The binder covers a patch of helix, strand and loop on a DUF3846 domain-containing protein from Gammaproteobacteria. This target surface mixes hydrophobic side chains with polar groups and exposed backbone, and the binder is a nanobody (VHH). Every structure and binding effect described here is computed rather than measured.

Target sequence: MSVAIKFEIKGTPTTGYVLFKTYEEIGYNKLASFQQLVGGLIEPVAYIDGAVLLMNENALNDGLLAWRVPPELERIVPEHFRVNGHKVLCGPVILVADDGEDYHGFKTVELAENALK

Starting nanobody: QVQLVESGGGVVQPGRSLRLSCAASGFIDNILAMGWYRQAPGKQRELVARIYSGGGPTNYADSVKGRFTISRDNSKNTMYLQMNSLKPEDTAVYYCAANVVVEGGRIQTYWGQGTQVTVSS

The two are predicted to dock like this:
């Protein structure tokens, strides 16, 4: 099993916006999987021990939705993402494992969740 | 509701340097990131460099890495692009942009008027 945690904001101004958290399979072509999940070229936005948070490198200029990071991400998202009192990220974002040589999916959902703790 | 004013463009010889400035005013507390873009005649506008409000990670186009440096002086609400070792292919109109979190959490991009940089013998 090779899995990423994905955070994605969905909704409309009428229905309101909800942040979804899902577990997504990472295929054999890891880079293609990462790019498909974030909707474009990847940009690392946070590093933690054994993991990295990836965002679409063009999310800001493509006008993707910004979202207030939930409590589980507050610790790992850097302070430079704070705008008017709240840390924000933009568009789909994924957490993947980082062993110091490359990025890859977590072997289990439990390992992925432990990286957030 | 953010105004951006670029300055520092000009005509220079190859190998020389210029420093572009972008002064931001208005509702600047909601700026998430700022960046420099350029557009050469007959080409599409392209990202040159980007910086987040707190400094943070910077992004550079491959063609300018090692030669250009983006920076920000928060006390003056001004972003800079230091352009060293200029080449004729750097000739373009350079635009400042700000990505601002606005009503409802949307990102709105504001643009400056542009400043001409010409690198020629």
């Amino acid at each position: 099993m090779s899995v990423a945690i994905k955070f994605e904001i969905k909704g409309t101004p009428t229905t309101g916006y909800v942040l979804f958290k899902t577990y997504e399979e990472i295929g054999y072509n890891k880079l293609a999987s990462f790019q498909q999940l974030v909707g474009g070229l990847i940009e690392p936005v946070a590093y933690i021990d054994g993991a990295v948070l990836l965002m679409n490198e063009n999310a800001l200029n493509d006008g993707l939705l910004a979202w207030r990071v939930p409590p589980e991400l507050e610790r790992i998202v850097p302070e430079h993402f704070r705008v008017n009192g709240h840390k924000v990220l933009c568009g789909p974002v994924i957490l993947v494992a980082d062993d110091g040589e490359d990025y890859h999916g977590f072997k289990t959902v439990e390992l992925a969740e432990n990286a957030l703790k | 509701q953010v105004q951006l004013v670029e300055s520092g463009g000009g005509v220079v010889q190859p190998g020389r340097s210029l420093r572009l400035s972008c002064a931001a005013s208005g509702f600047i507390d909601n700026i998430l990131a700022m960046g420099w873009y350029r557009q050469a005649p007959g080409k599409q506008r392209e990202l040159v460099a980007r910086i987040y409000s707190g400094g943070g990670p910077t992004n550079y186009a491959d063609s300018v890495k090692g030669r250009f440096t983006i920076s920000r002086d928060n006390s003056k609400n001004t972003m800079y692009l230091q352009m060293n070792s200029l080449k004729p292919e750097d000739t373009a109109v350079y635009y400042c942009a700000a990505n601002v979190v606005v009503e409802g959490g949307r990102i709105q991009t504001y643009w400056g008027q542009g400043t001409q940089v010409t690198v020629s013998s």

Residues are numbered sequentially along each chain, not by an antibody scheme. At the start, the target's Leu60 is surrounded by binder residues from all three binding loops: Leu32 in CDR1, Tyr52 in CDR2, and Asn99 and Ile107 in CDR3. The binder's Tyr37 and Asn99 hydrogen-bond to target Asn61, its Arg50 forms a salt bridge with target Glu43, and its Gly105 pairs with the backbone of target Ala66. Each mutant is compared with the parent sequence, the best design so far.

Consider first V102L, in CDR3. It is predicted to help binding. Neither valine nor the longer leucine keeps a steady contact with the target, so the contacts do not explain the gain. Leu102 joins the parent sequence.

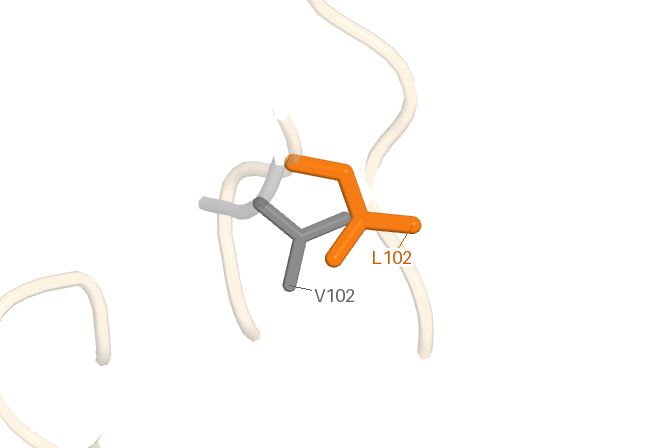
V102L, with the old side chain gray and the new one orange; target residues, blue in other close-ups, are too distant to be drawn. These views use one predicted model apiece and draw its polar contacts as dashes; the text counts only contacts that most of the models share.

With G54S in CDR2 and N99Y and R106G in CDR3, the modelled interaction is severely undermined, and no reliable binding pose emerges. In the parent, Gly54 and Arg106 only graze the target, whereas Asn99 rests on target Leu60 and bonds to Asn61. A tyrosine may be too large for that role, but the three effects cannot be separated. The parent sequence stays.

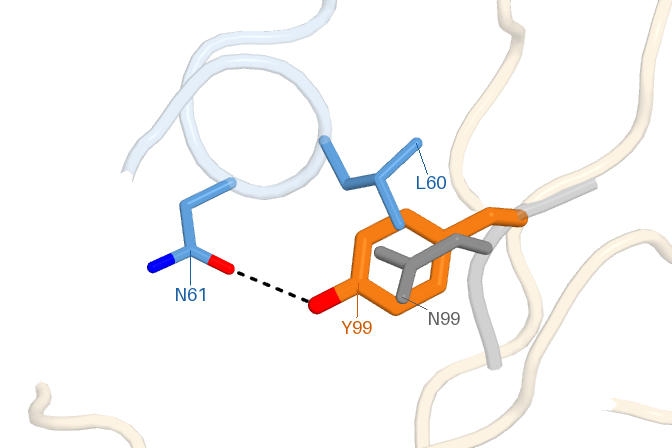
N99Y beside target Leu60 and Asn61.

The expected effect of G54A alone on affinity is detrimental. Glycine lightly touches target Glu79, His80 and Arg82, and alanine's added methyl group settles against His80. Elsewhere, binder Asn99 gains a hydrogen bond to the backbone of target Leu60, while binder Val101 loses its contact with target Ala66. A new local contact need not improve the whole interface, and this mutant is set aside.

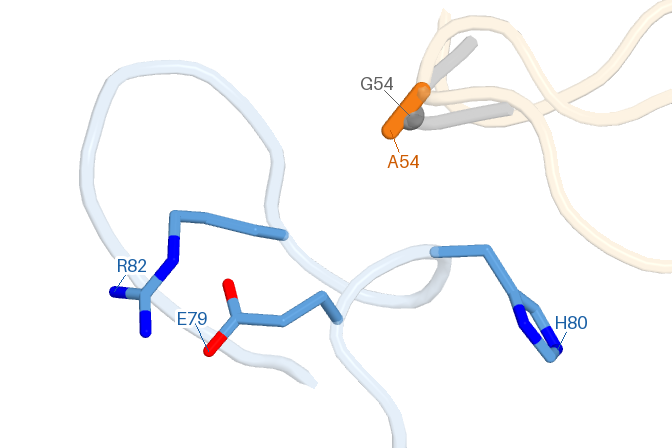
G54A with target Glu79, His80 and Arg82.

Take N99Y, R106F and I107Y together. They are predicted to hurt binding badly, leaving no trustworthy complex. The parent's Ile107 fits against target Leu60, Ala66 and Cys90, and its Asn99 also lies on Leu60. Three aromatic rings may crowd this part of CDR3, though none can be blamed individually. None is kept.

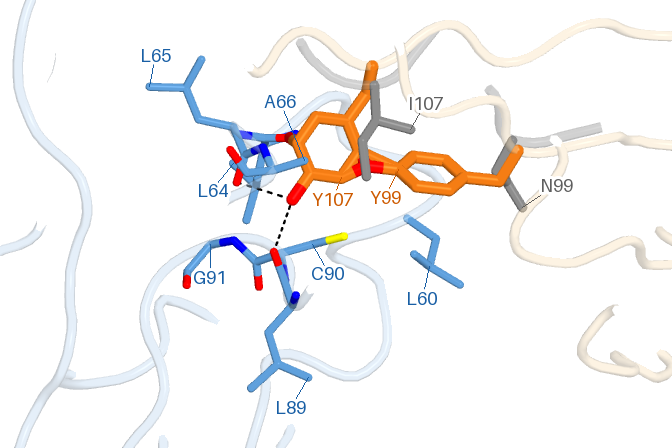
I107Y and N99Y among target residues including Leu60, Leu64, Ala66 and Cys90.

Due to G104I, in CDR3, the computed interaction is undermined. Glycine brushes target Tyr17 and Leu65, whereas isoleucine lies against Arg68. Binder Asn99 and Val101 gain contacts with the target's Leu60 backbone and Val83, respectively, but binder Leu32, Val101 and Ile107 lose their respective contacts with target Val88, Ala66 and Leu60. Replacing a flexible glycine with a branched residue may shift the loop unfavorably, and Gly104 is retained.

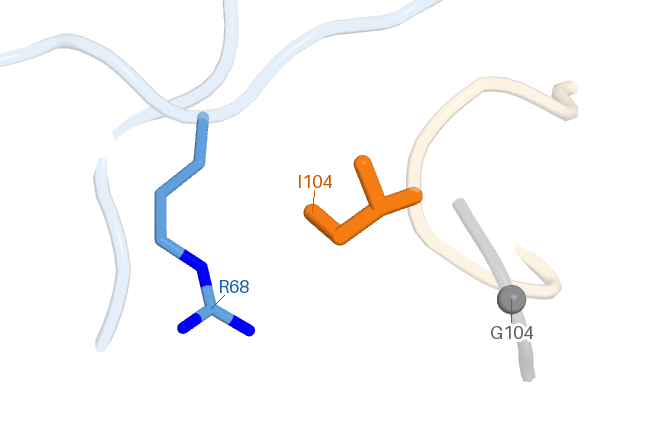
G104I near target Arg68, with the old binder laid onto the new pose.

The predicted effect of R106L on affinity is strongly detrimental. Arginine makes only glancing contact with target Gly63 and Leu65, yet with leucine the nanobody can no longer be placed with confidence. Those light contacts do not explain so large a loss, but hydrophobicity alone is evidently not enough here. The parent sequence is unchanged.

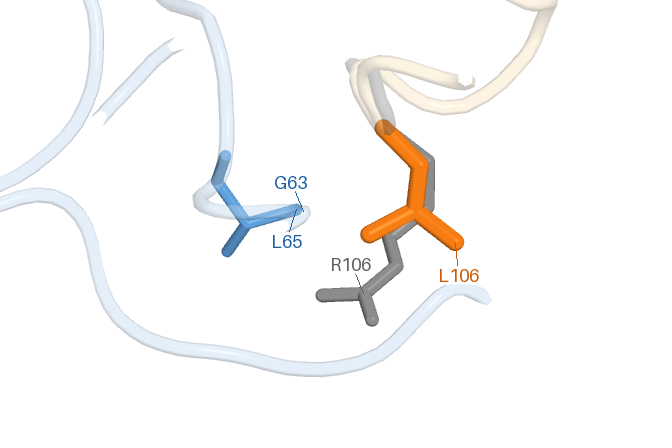
R106L with target Gly63 and Leu65.

Now consider R50Y in CDR2 with I107V and T109N in CDR3. They are predicted to hurt binding greatly, and the bound arrangement becomes uncertain. The mutant removes the charge that pairs with target Glu43, shortens a side chain lying on target Leu60, and replaces a threonine that skims target Leu60 and Asn61. The salt bridge is a plausible suspect, although this mutant does not isolate it. All three are dropped.

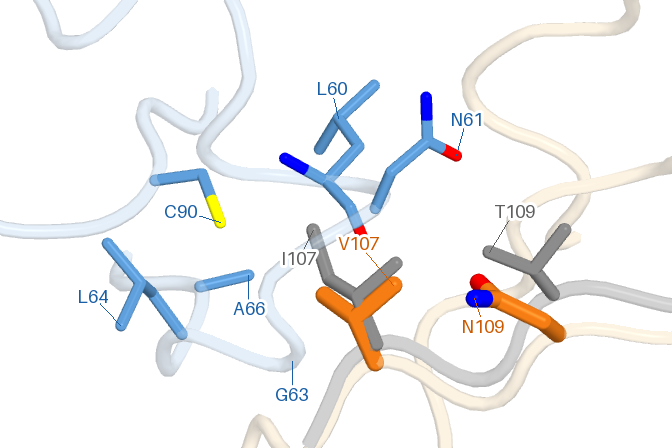
I107V and T109N with target residues including Leu60, Asn61, Ala66 and Cys90.

With I31A, in CDR1, the modelled interaction is greatly weakened, and no dependable pose remains. Ile31 hardly reaches target Val83, so direct contact is an unlikely explanation. Its bulk may instead support the loop that presents the neighboring Leu32. The isoleucine stays.

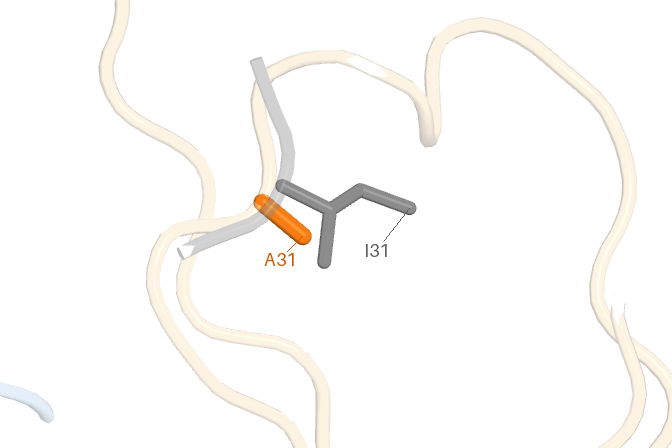
I31A, with no target residue near enough to be drawn.

The expected effect of R50Y by itself is strongly detrimental to affinity. Arginine's long, positively charged side chain pairs with the carboxylate of target Glu43. Neutral tyrosine cannot replace that salt bridge, which probably explains why no convincing complex forms. This substitution would be enough to account for the loss in the earlier mutant that carried it, and Arg50 is retained.

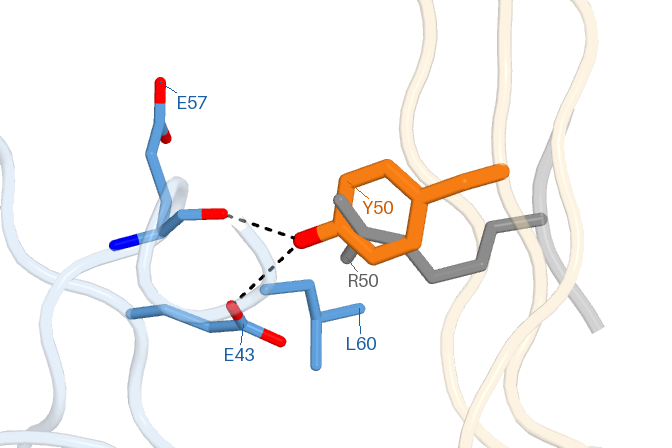
R50Y with target Glu43, Glu57 and Leu60.

Let us turn to G54A, R106P and I107V. Together they are predicted to help binding. Ala54 again meets target His80, and Pro106 rests on target Leu65, which arginine only grazed. Val107 keeps isoleucine's contacts with target Leu60 and Cys90, trades Ala66 for Gly63, and forms a backbone hydrogen bond with target Leu64. Binder Gly104 now pairs with the backbone of target Ala66, and binder Val101 reaches target Val88.

Proline restricts backbone rotation and may, with the smaller valine, let CDR3 lie closely along the target strand. The credit belongs to the combination, especially as G54A alone is unfavorable. All three enter the parent sequence.

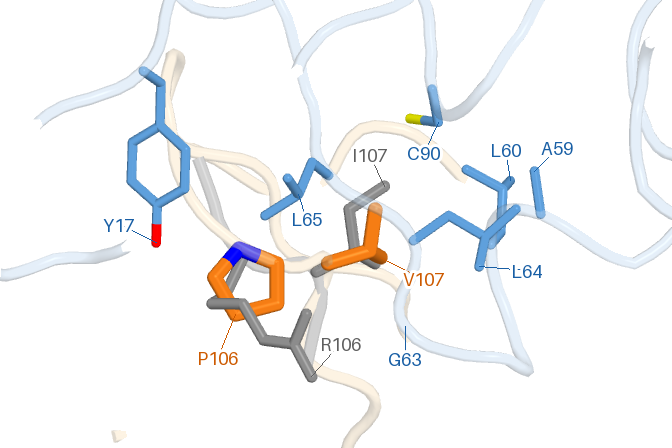
I107V and R106P with target residues including Leu60, Gly63, Leu64, Leu65 and Cys90.

With Y52W, A54G and G55E, all in CDR2, the computed interaction is essentially undisturbed. Tryptophan keeps tyrosine's contacts with target His80 and Phe81 and also reaches Leu60. Restoring Gly54 loosens the contact with target His80, which position 55 only brushes before and after. Small gains and losses may cancel, and the parent sequence stands.

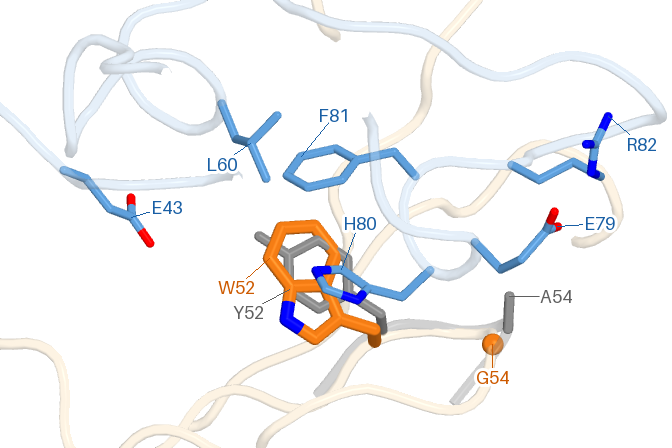
Y52W and A54G with target residues including Leu60, His80 and Phe81.

The predicted effect of V101L, G104I and P106Y on affinity is severely detrimental, with no credible pose. In the parent, Val101 lies on target Ala66, Val83 and Val88, Gly104 bonds to the target's Ala66 backbone, and Pro106 covers target Leu65. Enlarging all three probably spoils the close fit of CDR3, although their individual shares are unknown. The mutant is discarded.

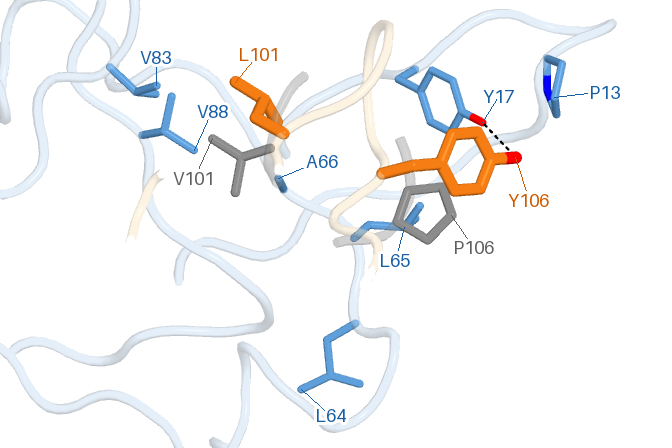
V101L and P106Y with target residues including Leu65, Ala66, Val83 and Val88.

Consider A33V, in CDR1. It is predicted to help binding. Alanine scarcely reaches target Leu60, whereas valine, with two more carbon atoms, packs against it. The likely benefit is that a small gap beside this central hydrophobic residue is filled. Val33 is carried into the parent sequence.

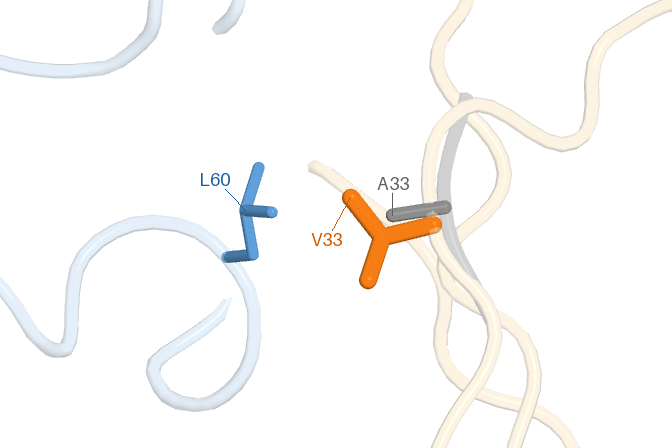
A33V beside target Leu60.

Due to T109R, the modelled interaction is undermined. Threonine sits at the fringe of target Leu60 and Asn61, while arginine lies against Asn61 and hydrogen-bonds to it. Binder Glu103 also gains a contact with target Trp67. However, binder Asn99 loses its own bond to target Asn61 and bonds to the Leu60 backbone instead. Arginine may be displacing a better-placed partner, and Thr109 is kept.

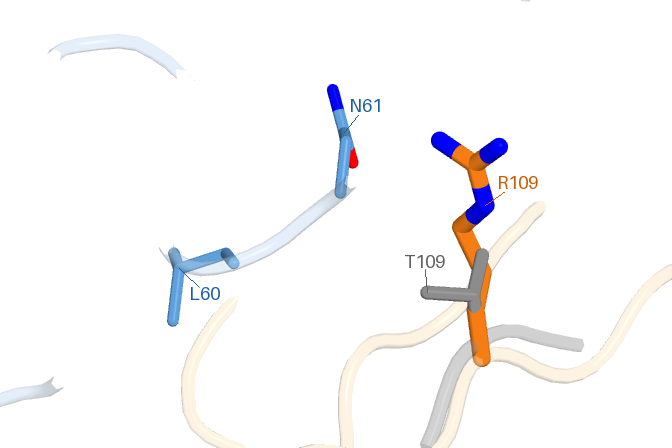
T109R with target Leu60 and Asn61.

The expected effect of P106M on affinity is strongly detrimental. Methionine still touches target Leu65, but the backbone bond between binder Gly104 and target Ala66 disappears. Binder Val101 also parts from target Val88, and binder Glu103 from target Arg68. This suggests that proline contributes by shaping the loop, which a flexible side chain cannot do in the same way. Pro106 stays.

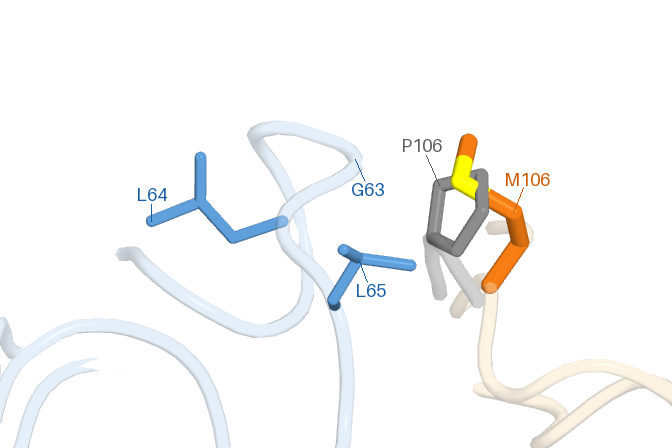
P106M with target Gly63, Leu64 and Leu65.

Take L32Q, G56A and E103D, one in each binding loop. They are predicted to leave binding about the same. Leucine packs against target Leu60 and Phe81; glutamine exchanges Leu60 for Val83 and hydrogen-bonds to the target backbone at Phe81 and Val88. Position 56 still only skims target His80, while Asp103 keeps glutamate's contact with target Arg68 and adds a bond to its backbone. The new bonds may merely repay the cost of removing polar groups from water. The parent sequence is retained.

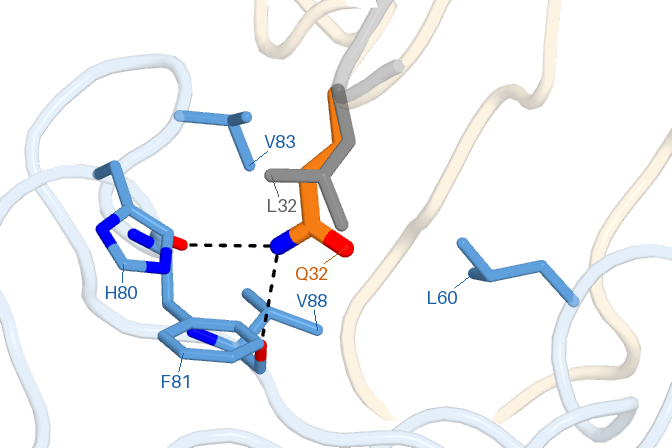
L32Q with target Leu60, His80, Phe81, Val83 and Val88.

The best design overall carries A33V, G54A, V102L, R106P and I107V. It is predicted to bind far better than the starting nanobody, and its interface is modelled with confidence.

Final sequence: QVQLVESGGGVVQPGRSLRLSCAASGFIDNILVMGWYRQAPGKQRELVARIYSAGGPTNYADSVKGRFTISRDNSKNTMYLQMNSLKPEDTAVYYCAANVVLEGGPVQTYWGQGTQVTVSS

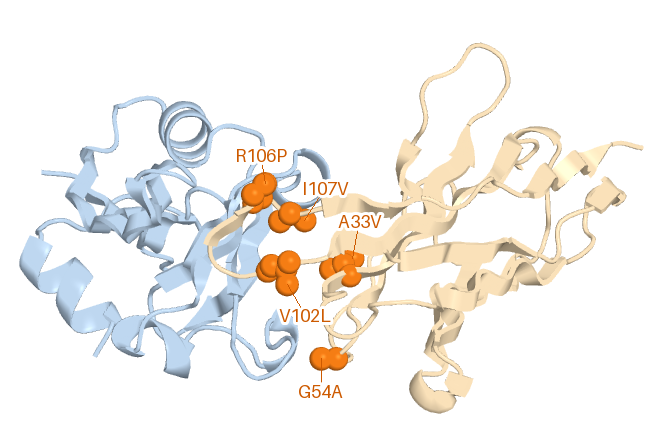
The final complex, with the target pale blue, the binder pale orange and the side chains that differ from the start as orange spheres.

Against this target, the predictions favor compact hydrophobic side chains around target Leu60, supplied by binder Leu32, Val33 and Val107, with binder Val101 covering target Val83 and Val88. They favor keeping binder Arg50 opposite target Glu43, and binder Tyr37 and Asn99 as hydrogen-bond partners for target Asn61. An aromatic residue at binder position 52 suits target His80 and Phe81. CDR3 fares best with Gly104, Gly105, Pro106 and Val107, a stretch whose backbone pairs with target Leu64 and Ala66.

The predictions also favor binder Ile31 and Leu102 despite their little or no target contact, and they tolerate Gln32 or Trp52 in the combinations tested. They argue against losing the salt bridge, putting bulky replacements in the CDR3 stretch that follows the target strand, or adding a long side chain that competes for target Asn61.